Tuning an antibody against a Legionella DUF2795 protein

Our target is a DUF2795 domain-containing protein from Legionella, possibly just one domain of it.

Target sequence: MSRSQDINPIEVQKYLKGINFPASKQNIIDCAKKNGAPSEVVDTIKNIKEEQFSSPTDISKHINKH

The site combines helical residues, including Pro9, Ile10, Gln13, Pro56, Thr57, Ser60 and Lys61, with loops that carry Leu16 through Pro22, Ser54 and Ser55. Our binder is an antibody Fv.

Starting sequences: VH: QVQLQESGPGLVKPSETLSLTCTVSGGSISSNNLDLGWIRQPPGKGLEWIGSIDSSGDPYYNPSLKSRVTISVDTSKNQFSLKMNSMTAADTAVYYCARQQDLFYLLLRDDDSNVDDYWGQGTLVTVSS VL: QSALTQPPSVSGAPGQRVAISCTGSSAGSLFSGLVHWYQQLPRTAPKLLIYGTDKRASGVPDRFSGSQSGTSASLVITGLQPEDEADYFCQSIDLDSYLGVFGTGTKVTVL

Computed backbone of the complex, before any changes:
């Protein structure tokens, strides 16, 4: 990870083209990998506590949730 | 054919509460990945988000206004509302309601299909003694 | 709340090119890759013009284009027309509140 702090959610969202909602965390991981996400982006998604997401904003706010 | 219309008082006394309602016609208020929001514009000035509610019912408020703002949805009437307490002269503005795509959704699009961007005509609210 | 900075005004003769900058704060790494642009004609509500940094909304002519580099975005109007005289606002996302943040606005004047 280039930083020990929050990742910019937009850098994660760039790899989620084609995702449908509602989405599971695994759906998001699979979508990101298909779109060529680097391991640090995939690991960021894996570390989110929530398992289900209702919108793109829902993903973004949980990436940075403290 | 989606249309939004603001309704509410045009004049509010200092310290009182503003209540505005936005009525949506030509489409359902409950739609996936659409945000419902309130934006204001002081005369001759720029645009400022007041807040929004996403398709899951989660509200998002401007931090500088959060202590005095509530946005609510009444799906049975196809309406959403703004309540803003403790009005001052600095709150004089045109108030717009809007229905728009989720801001992050626009990064996820696969094609050039139409993007929801519907605004009411705006209503001037003057705060004056 | 921080605002995106835009020049207060730009002007051009019909047929010319104008560009409007939109610059975000670089505090944290919160601004990158996503800017929307709105056109507000006199006495009307704003209308979405460019979304996702560089995509034109339905019915927007090709002479409008958007781009981004670093913490700055740009709206370019080529072939400037009298009907382009309006206020233009950029918008991005505040990653603390997850609400939109508008730029300060730019008046375009057609000479």
């Amino acid at each position: 990870m280039s930083r020990s702090q929050d990742i910019n959610p937009i850098e994660v969202q760039k790899y989620l083209k084609g995702i449908n909602f509602p989405a599971s965390k695994q759906n998001i991981i699979d979508c990101a990998k298909k779109n060529g996400a680097p391991s640090e982006v995939v690991d960021t998604i894996k570390n989110i506590k929530e398992e289900q997401f209702s919108s793109p904003t829902d993903i973004s706010k949980h990436i940075n949730k403290h | 054919q989606v249309q939004l219309q603001e309704s509410g008082p045009g004049l509010v006394k200092p310290s009182e509460t503003l209540s505005l309602t936005c009525t949506v016609s030509g489409g359902s208020i409950s739609s996936n990945n659409l945000d419902l929001g309130w934006i204001r514009q002081p005369p001759g000035k720029g645009l400022e988000w007041i807040g929004s509610i996403d398709s899951s019912g989660d509200p998002y408020y401007n931090p500088s206004l959060k202590s005095r703002v509530t946005i609510s949805v009444d799906t049975s009437k196809n309406q959403f509302s703004l309540k803003m307490n403790s009005m001052t002269a600095a709150d004089t503005a045109v108030y717009y309601c809007a229905r728009q795509q989720d801001l992050f959704y626009l990064l996820l699009r696969d094609d050039d299909s139409n993007v929801d961007d519907y605004w009411g005509q705006g209503t001037l609210v003057t705060v004056s003694s | 709340q921080s605002a995106l900075t835009q020049p207060p005004s730009v002007s051009g003769a019909p047929g010319q090119r104008v560009a409007i900058s939109c610059t975000g704060s670089s505090a944290g790494s919160l601004f990158s890759g996503l800017v929307h642009w709105y056109q507000q004609l006199p006495r009307t509500a704003p209308k979405l013009l460019i979304y996702g940094t560089d995509k034109r909304a339905s019915g927007v002519p090709d002479r409008f284009s958007g781009s981004q580099s670093g913490t700055s975005a740009s709206l370019v109007i080529t072939g400037l027309q009298p009907e382009d005289e309006a206020d233009y606002f950029c918008q991005s996302i505040d990653l603390d509140s997850y609400l939109g943040v508008f730029g300060t606005g730019t008046k375009v004047t057609v000479l």

Numbering runs sequentially along each chain, and residues without a heavy-chain or light-chain label belong to the target. All structures and binding changes here are computed predictions, not observations. Each mutant is compared with the parent, the best design so far.

We begin with heavy-chain tyrosine 105 to methionine and light-chain serine 32 to tyrosine. The original tyrosine rests on Pro56, and the serine hydrogen-bonds to Asn8. Computed binding goes down. The methionine reaches Phe21 and Pro56, but the new tyrosine finds no steady partner. Losing the Asn8 bond may contribute.

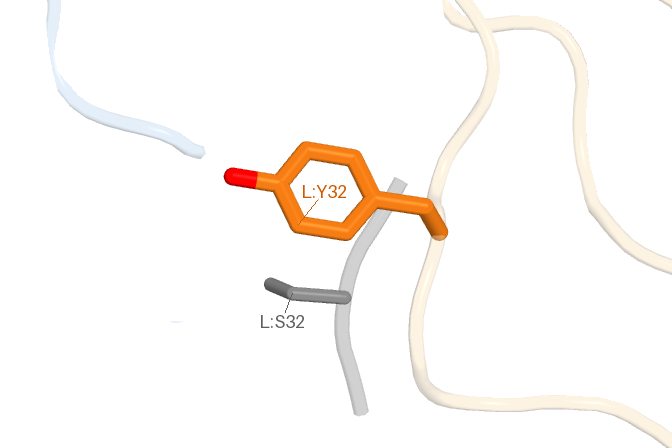
Light-chain serine 32 to tyrosine, with the old binder laid onto the new pose, old side chain gray and new orange; target residues, blue elsewhere, are too distant to draw. Here and below, any dashes link polar atoms that lie close in one sampled model; the discussion ignores those that don't recur across predictions.

Next come heavy-chain phenylalanine 104 to lysine, light-chain leucine 95 to isoleucine and light-chain tyrosine 98 to histidine. The phenylalanine, in CDR-H3, contacts Ile10, Gln13, Pro56, Thr57 and Ser60. The leucine touches Pro9, and the tyrosine lies against Thr57, Ser60 and Lys61. Predicted affinity is far lower, and no reliable complex emerges. Putting a charge where a ring covered so much surface is a plausible cause.

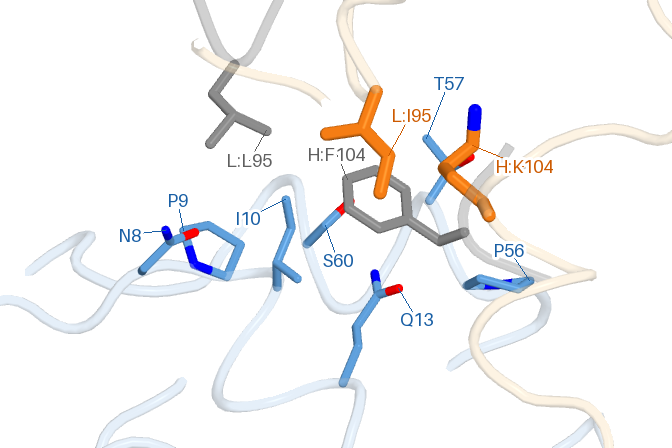
Heavy-chain phenylalanine 104 to lysine and light-chain leucine 95 to isoleucine, with target Pro9, Ile10, Gln13 and Pro56.

Now take three heavy-chain mutations: aspartate 102 to tyrosine, phenylalanine 104 to aspartate and leucine 108 to arginine. Besides the phenylalanine's contacts, this involves the aspartate's hydrogen bonds to Thr57 and the leucine's packing against Leu16, Phe21 and Pro56. The mutant scores far below the parent, with no trustworthy placement. It probably disrupts polar and nonpolar anchors together.

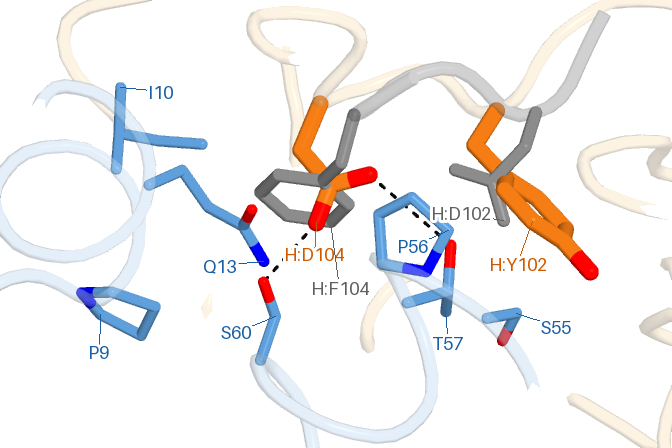
Heavy-chain phenylalanine 104 to aspartate and aspartate 102 to tyrosine, with target Gln13, Pro56 and Thr57.

We then pair heavy-chain aspartate 110 to valine with light-chain leucine 95 to tyrosine. The old residues touch Lys17 and Pro9, respectively. The pair is predicted to be harmful. The tyrosine keeps Pro9 and adds a hydrogen bond to Asn8, but the valine only grazes Lys17 and Gly18. Removing a negative charge beside a lysine may outweigh the new bond.

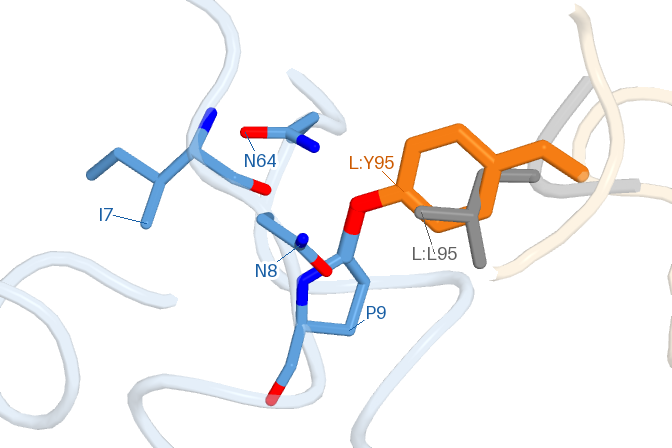
Light-chain leucine 95 to tyrosine, with target Asn8 and Pro9.

Consider heavy-chain serine 55 to histidine and tyrosine 105 to glutamate. The serine, in CDR-H2, has no steady contact, while the tyrosine touches Pro56. Computed binding goes up, and this becomes the parent. The histidine packs against Ser54 and hydrogen-bonds to its backbone, while the glutamate just brushes Pro56. Heavy-chain Leu108 trades Pro56 for Lys14 and Lys17. The histidine's longer reach may help, though we cannot separate the two mutations.

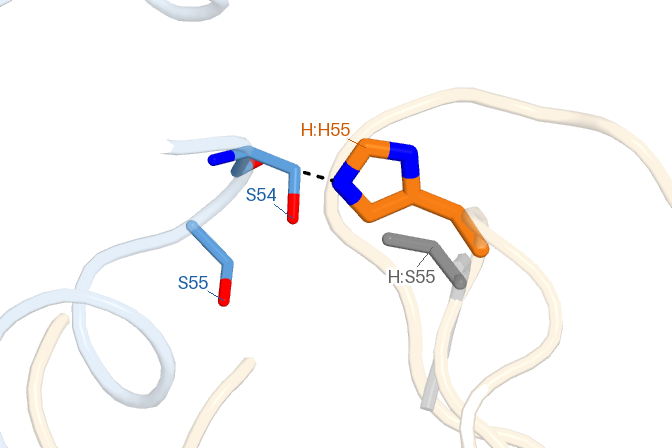
Heavy-chain serine 55 to histidine, with target Ser54 and Ser55.

Light-chain glycine 33 to arginine changes a CDR-L1 residue with no steady target contact. Predicted affinity is lower. The arginine hardly reaches Glu11, so there is little to offset any cost of replacing a flexible glycine with a bulky side chain.

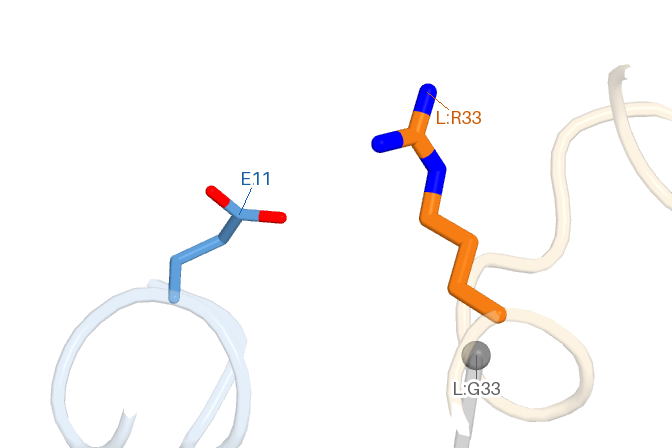
Light-chain glycine 33 to arginine, with target Glu11.

Another mutant combines heavy-chain histidine 55 to glutamate, heavy-chain serine 56 to tyrosine and light-chain tyrosine 98 to aspartate. The histidine binds Ser54, the serine skims it, and the tyrosine covers Thr57, Ser60 and Lys61. Computed binding goes down sharply, leaving the complex uncertain. Replacing two contacting rings with acids likely sacrifices packing in both places.

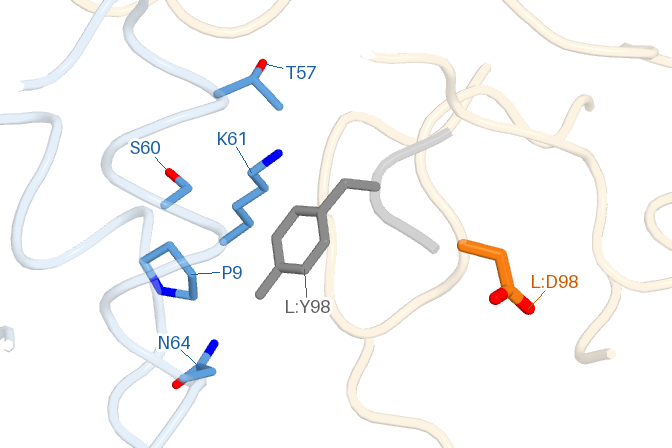
Light-chain tyrosine 98 to aspartate, laid onto the parent's pose, with target Thr57, Ser60 and Lys61.

We turn to heavy-chain aspartate 102 to alanine, light-chain glycine 28 to proline and light-chain leucine 95 to methionine. The aspartate touches Pro56 and hydrogen-bonds to Thr57, including its backbone. The glycine has no steady partner, and the leucine meets Pro9. This scores far below the parent. The methionine retains Pro9, but neither alanine nor proline holds the target, and heavy-chain Tyr60 loses Lys61. The missing Thr57 bonds are the leading suspect.

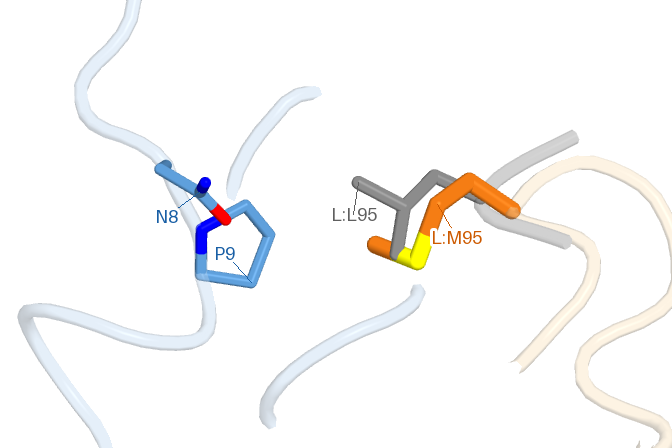
Light-chain leucine 95 to methionine, with target Asn8 and Pro9.

Heavy-chain leucine 103 to phenylalanine alters a CDR-H3 residue without steady target contacts. It is predicted to be helpful, so we carry it forward. The phenylalanine makes no lasting contact either. Elsewhere, heavy-chain Asp54 and Asp58 gain hydrogen bonds to target Ser55 and Ser54, respectively, while some packing disappears. The effect is presumably indirect, perhaps through loop shape.

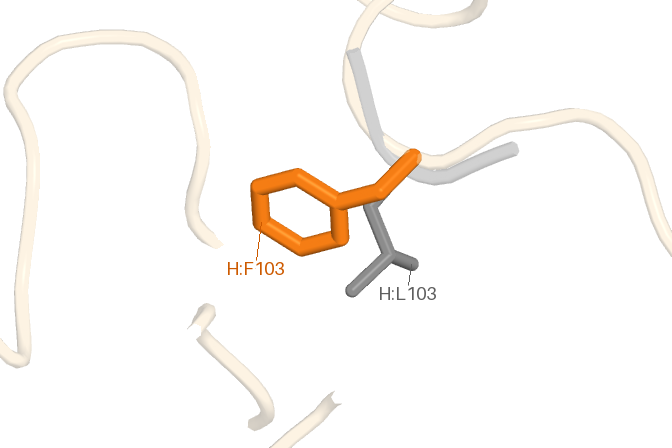
Heavy-chain leucine 103 to phenylalanine, with no target residue close enough to draw.

Now we have heavy-chain serine 31 to leucine, heavy-chain histidine 55 to glutamine and light-chain tyrosine 98 to phenylalanine. In this parent only the tyrosine has steady contacts, including a hydrogen bond to the Ser60 backbone. Predicted affinity is lower. The leucine stays clear of the target, and the glutamine bonds to the Ser54 backbone. The phenylalanine keeps the packing but loses the hydrogen bond, suggesting that the hydroxyl may matter.

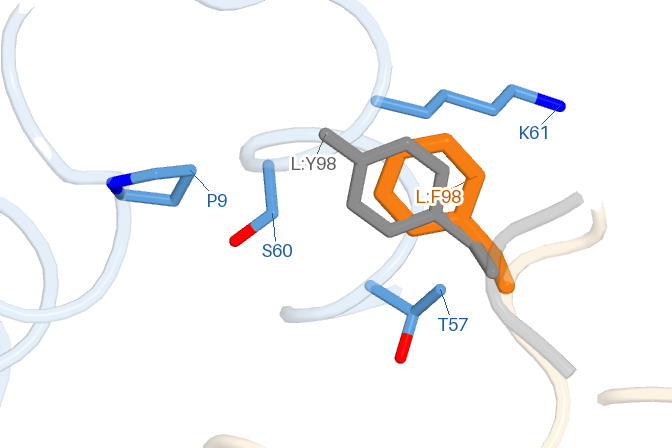
Light-chain tyrosine 98 to phenylalanine, with target Thr57, Ser60 and Lys61.

Heavy-chain tyrosine 60 to lysine replaces a CDR-H2 ring lying against Thr57 and Lys61. This is predicted to be very harmful. The lysine scarcely meets Thr57, and the recently gained bonds to Ser54 and Ser55 vanish, although heavy-chain Asp58 forms a salt bridge with Lys61. Lost ring packing and a positive charge near Lys61 are both likely costs.

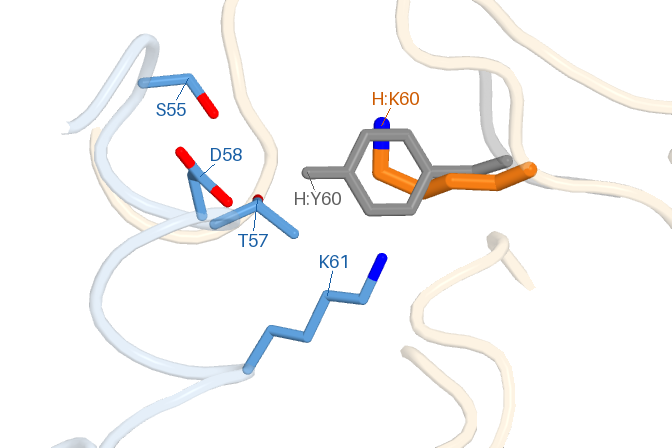
Heavy-chain tyrosine 60 to lysine, with target Thr57, Asp58 and Lys61.

Next are heavy-chain serine 56 to glutamine and light-chain tyrosine 98 to arginine. The serine grazes Ser54, while the tyrosine spans Thr57, Ser60 and Lys61. Computed binding goes down steeply, and the antibody shifts position. The glutamine bonds to Lys61, the arginine bonds to Ser60, and heavy-chain Asp54 and Asp58 swap their serine partners for salt bridges with Lys61. These apparently cannot replace the lost packing and hydrogen bonds.

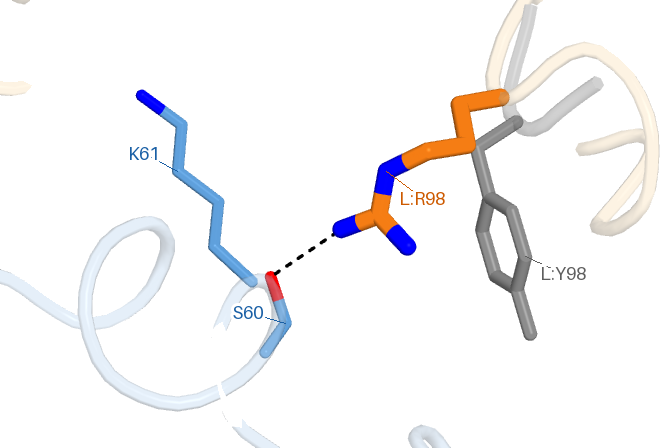
Light-chain tyrosine 98 to arginine, with the old binder laid onto the new pose and target Ser60 and Lys61.

Take heavy-chain serine 56 to methionine, heavy-chain leucine 108 to glutamine and light-chain threonine 53 to asparagine. The serine skims Ser54, the leucine lies against Gln13, Lys14 and Lys17, and the threonine has no steady partner. The mutant scores above the parent and replaces it. The methionine packs against Pro22 and Ser54. The glutamine hydrogen-bonds to Gln13 and its backbone while touching Leu16 and Lys17, and the asparagine stays out of contact. Heavy-chain His55 now meets Phe21. Nonpolar reach toward the proline and an amide beside a polar helix could both contribute.

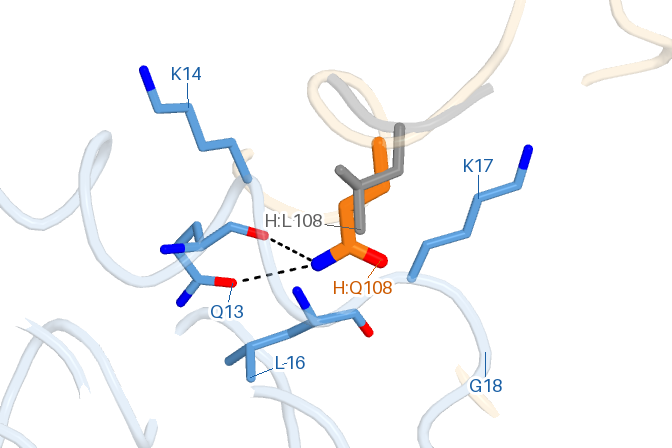
Heavy-chain leucine 108 to glutamine, with target Gln13, Lys14, Leu16 and Lys17.

We follow with heavy-chain histidine 55 to serine, light-chain serine 29 to aspartate and light-chain isoleucine 93 to glutamine. The histidine rests on Phe21, the serine has no steady contact, and the isoleucine brushes Thr57. Predicted affinity is lower. The light-chain replacements add no contacts, while the restored heavy-chain serine misses Phe21, and heavy-chain Asn32 loses its bond to that residue's backbone. This is consistent with the histidine being useful.

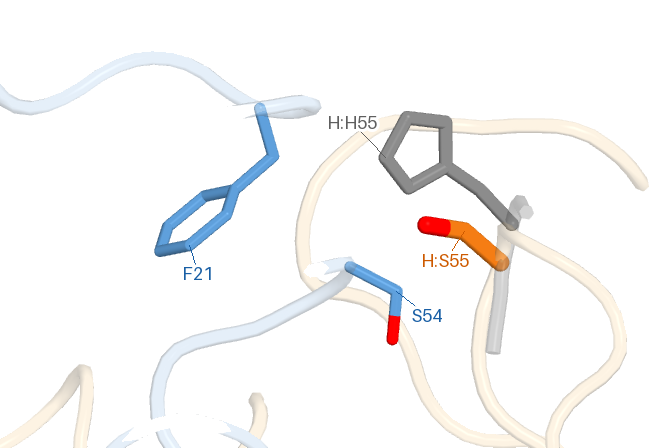
Heavy-chain histidine 55 to serine, with target Phe21 and Ser54.

Now consider heavy-chain aspartate 102 to lysine, phenylalanine 104 to leucine and glutamate 105 to aspartate. All three old residues touch Pro56; the aspartate also bonds to Thr57, and the phenylalanine covers Gln13, Thr57 and Ser60. The mutant scores far below the parent and cannot be placed reliably. Lysine cannot accept the aspartate's hydrogen bonds, and leucine offers less surface than the ring, so both may be costly.

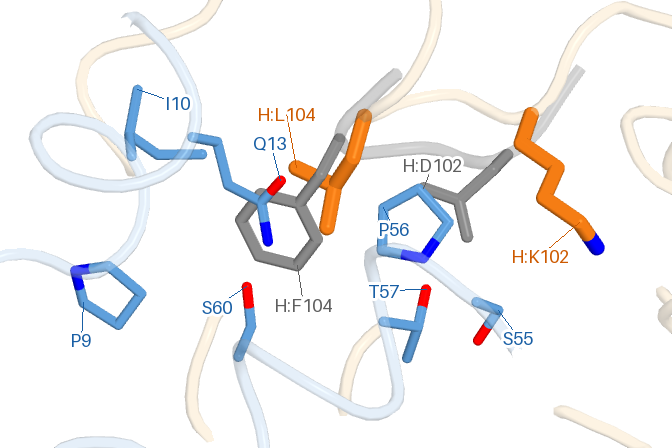
Heavy-chain phenylalanine 104 to leucine and aspartate 102 to lysine, with target Gln13, Pro56 and Thr57.

The best design therefore carries heavy-chain His55, Met56, Phe103, Glu105 and Gln108, plus light-chain Asn53. Its predicted affinity is far higher than at the start, and its interface is modelled with confidence.

Final sequences: VH: QVQLQESGPGLVKPSETLSLTCTVSGGSISSNNLDLGWIRQPPGKGLEWIGSIDHMGDPYYNPSLKSRVTISVDTSKNQFSLKMNSMTAADTAVYYCARQQDFFELLQRDDDSNVDDYWGQGTLVTVSS VL: QSALTQPPSVSGAPGQRVAISCTGSSAGSLFSGLVHWYQQLPRTAPKLLIYGNDKRASGVPDRFSGSQSGTSASLVITGLQPEDEADYFCQSIDLDSYLGVFGTGTKVTVL

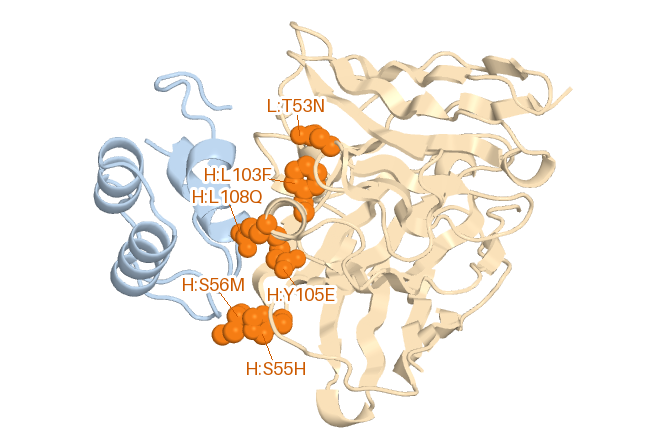
The whole final complex, target pale blue and binder pale orange, with side chains changed from the start as orange spheres.

So what does this target want? Around Pro56, Thr57, Ser60 and Lys61, the predictions favor a hydrogen-bonding aspartate at heavy-chain 102 among three aromatic rings: heavy-chain Phe104, heavy-chain Tyr60 and light-chain Tyr98. Of these, only Tyr60 is tested alone. Toward Phe21 and Pro22, they favor the reach of heavy-chain His55 and Met56. Near Gln13 and Lys17, they favor an amide at heavy-chain 108 and an acid at heavy-chain 110. Just outside the interface, they prefer phenylalanine at heavy-chain 103 and glycine at light-chain 33. They argue against replacing the three rings with charged side chains, giving up the Thr57 hydrogen bonds, or counting on new salt bridges to make up for lost packing.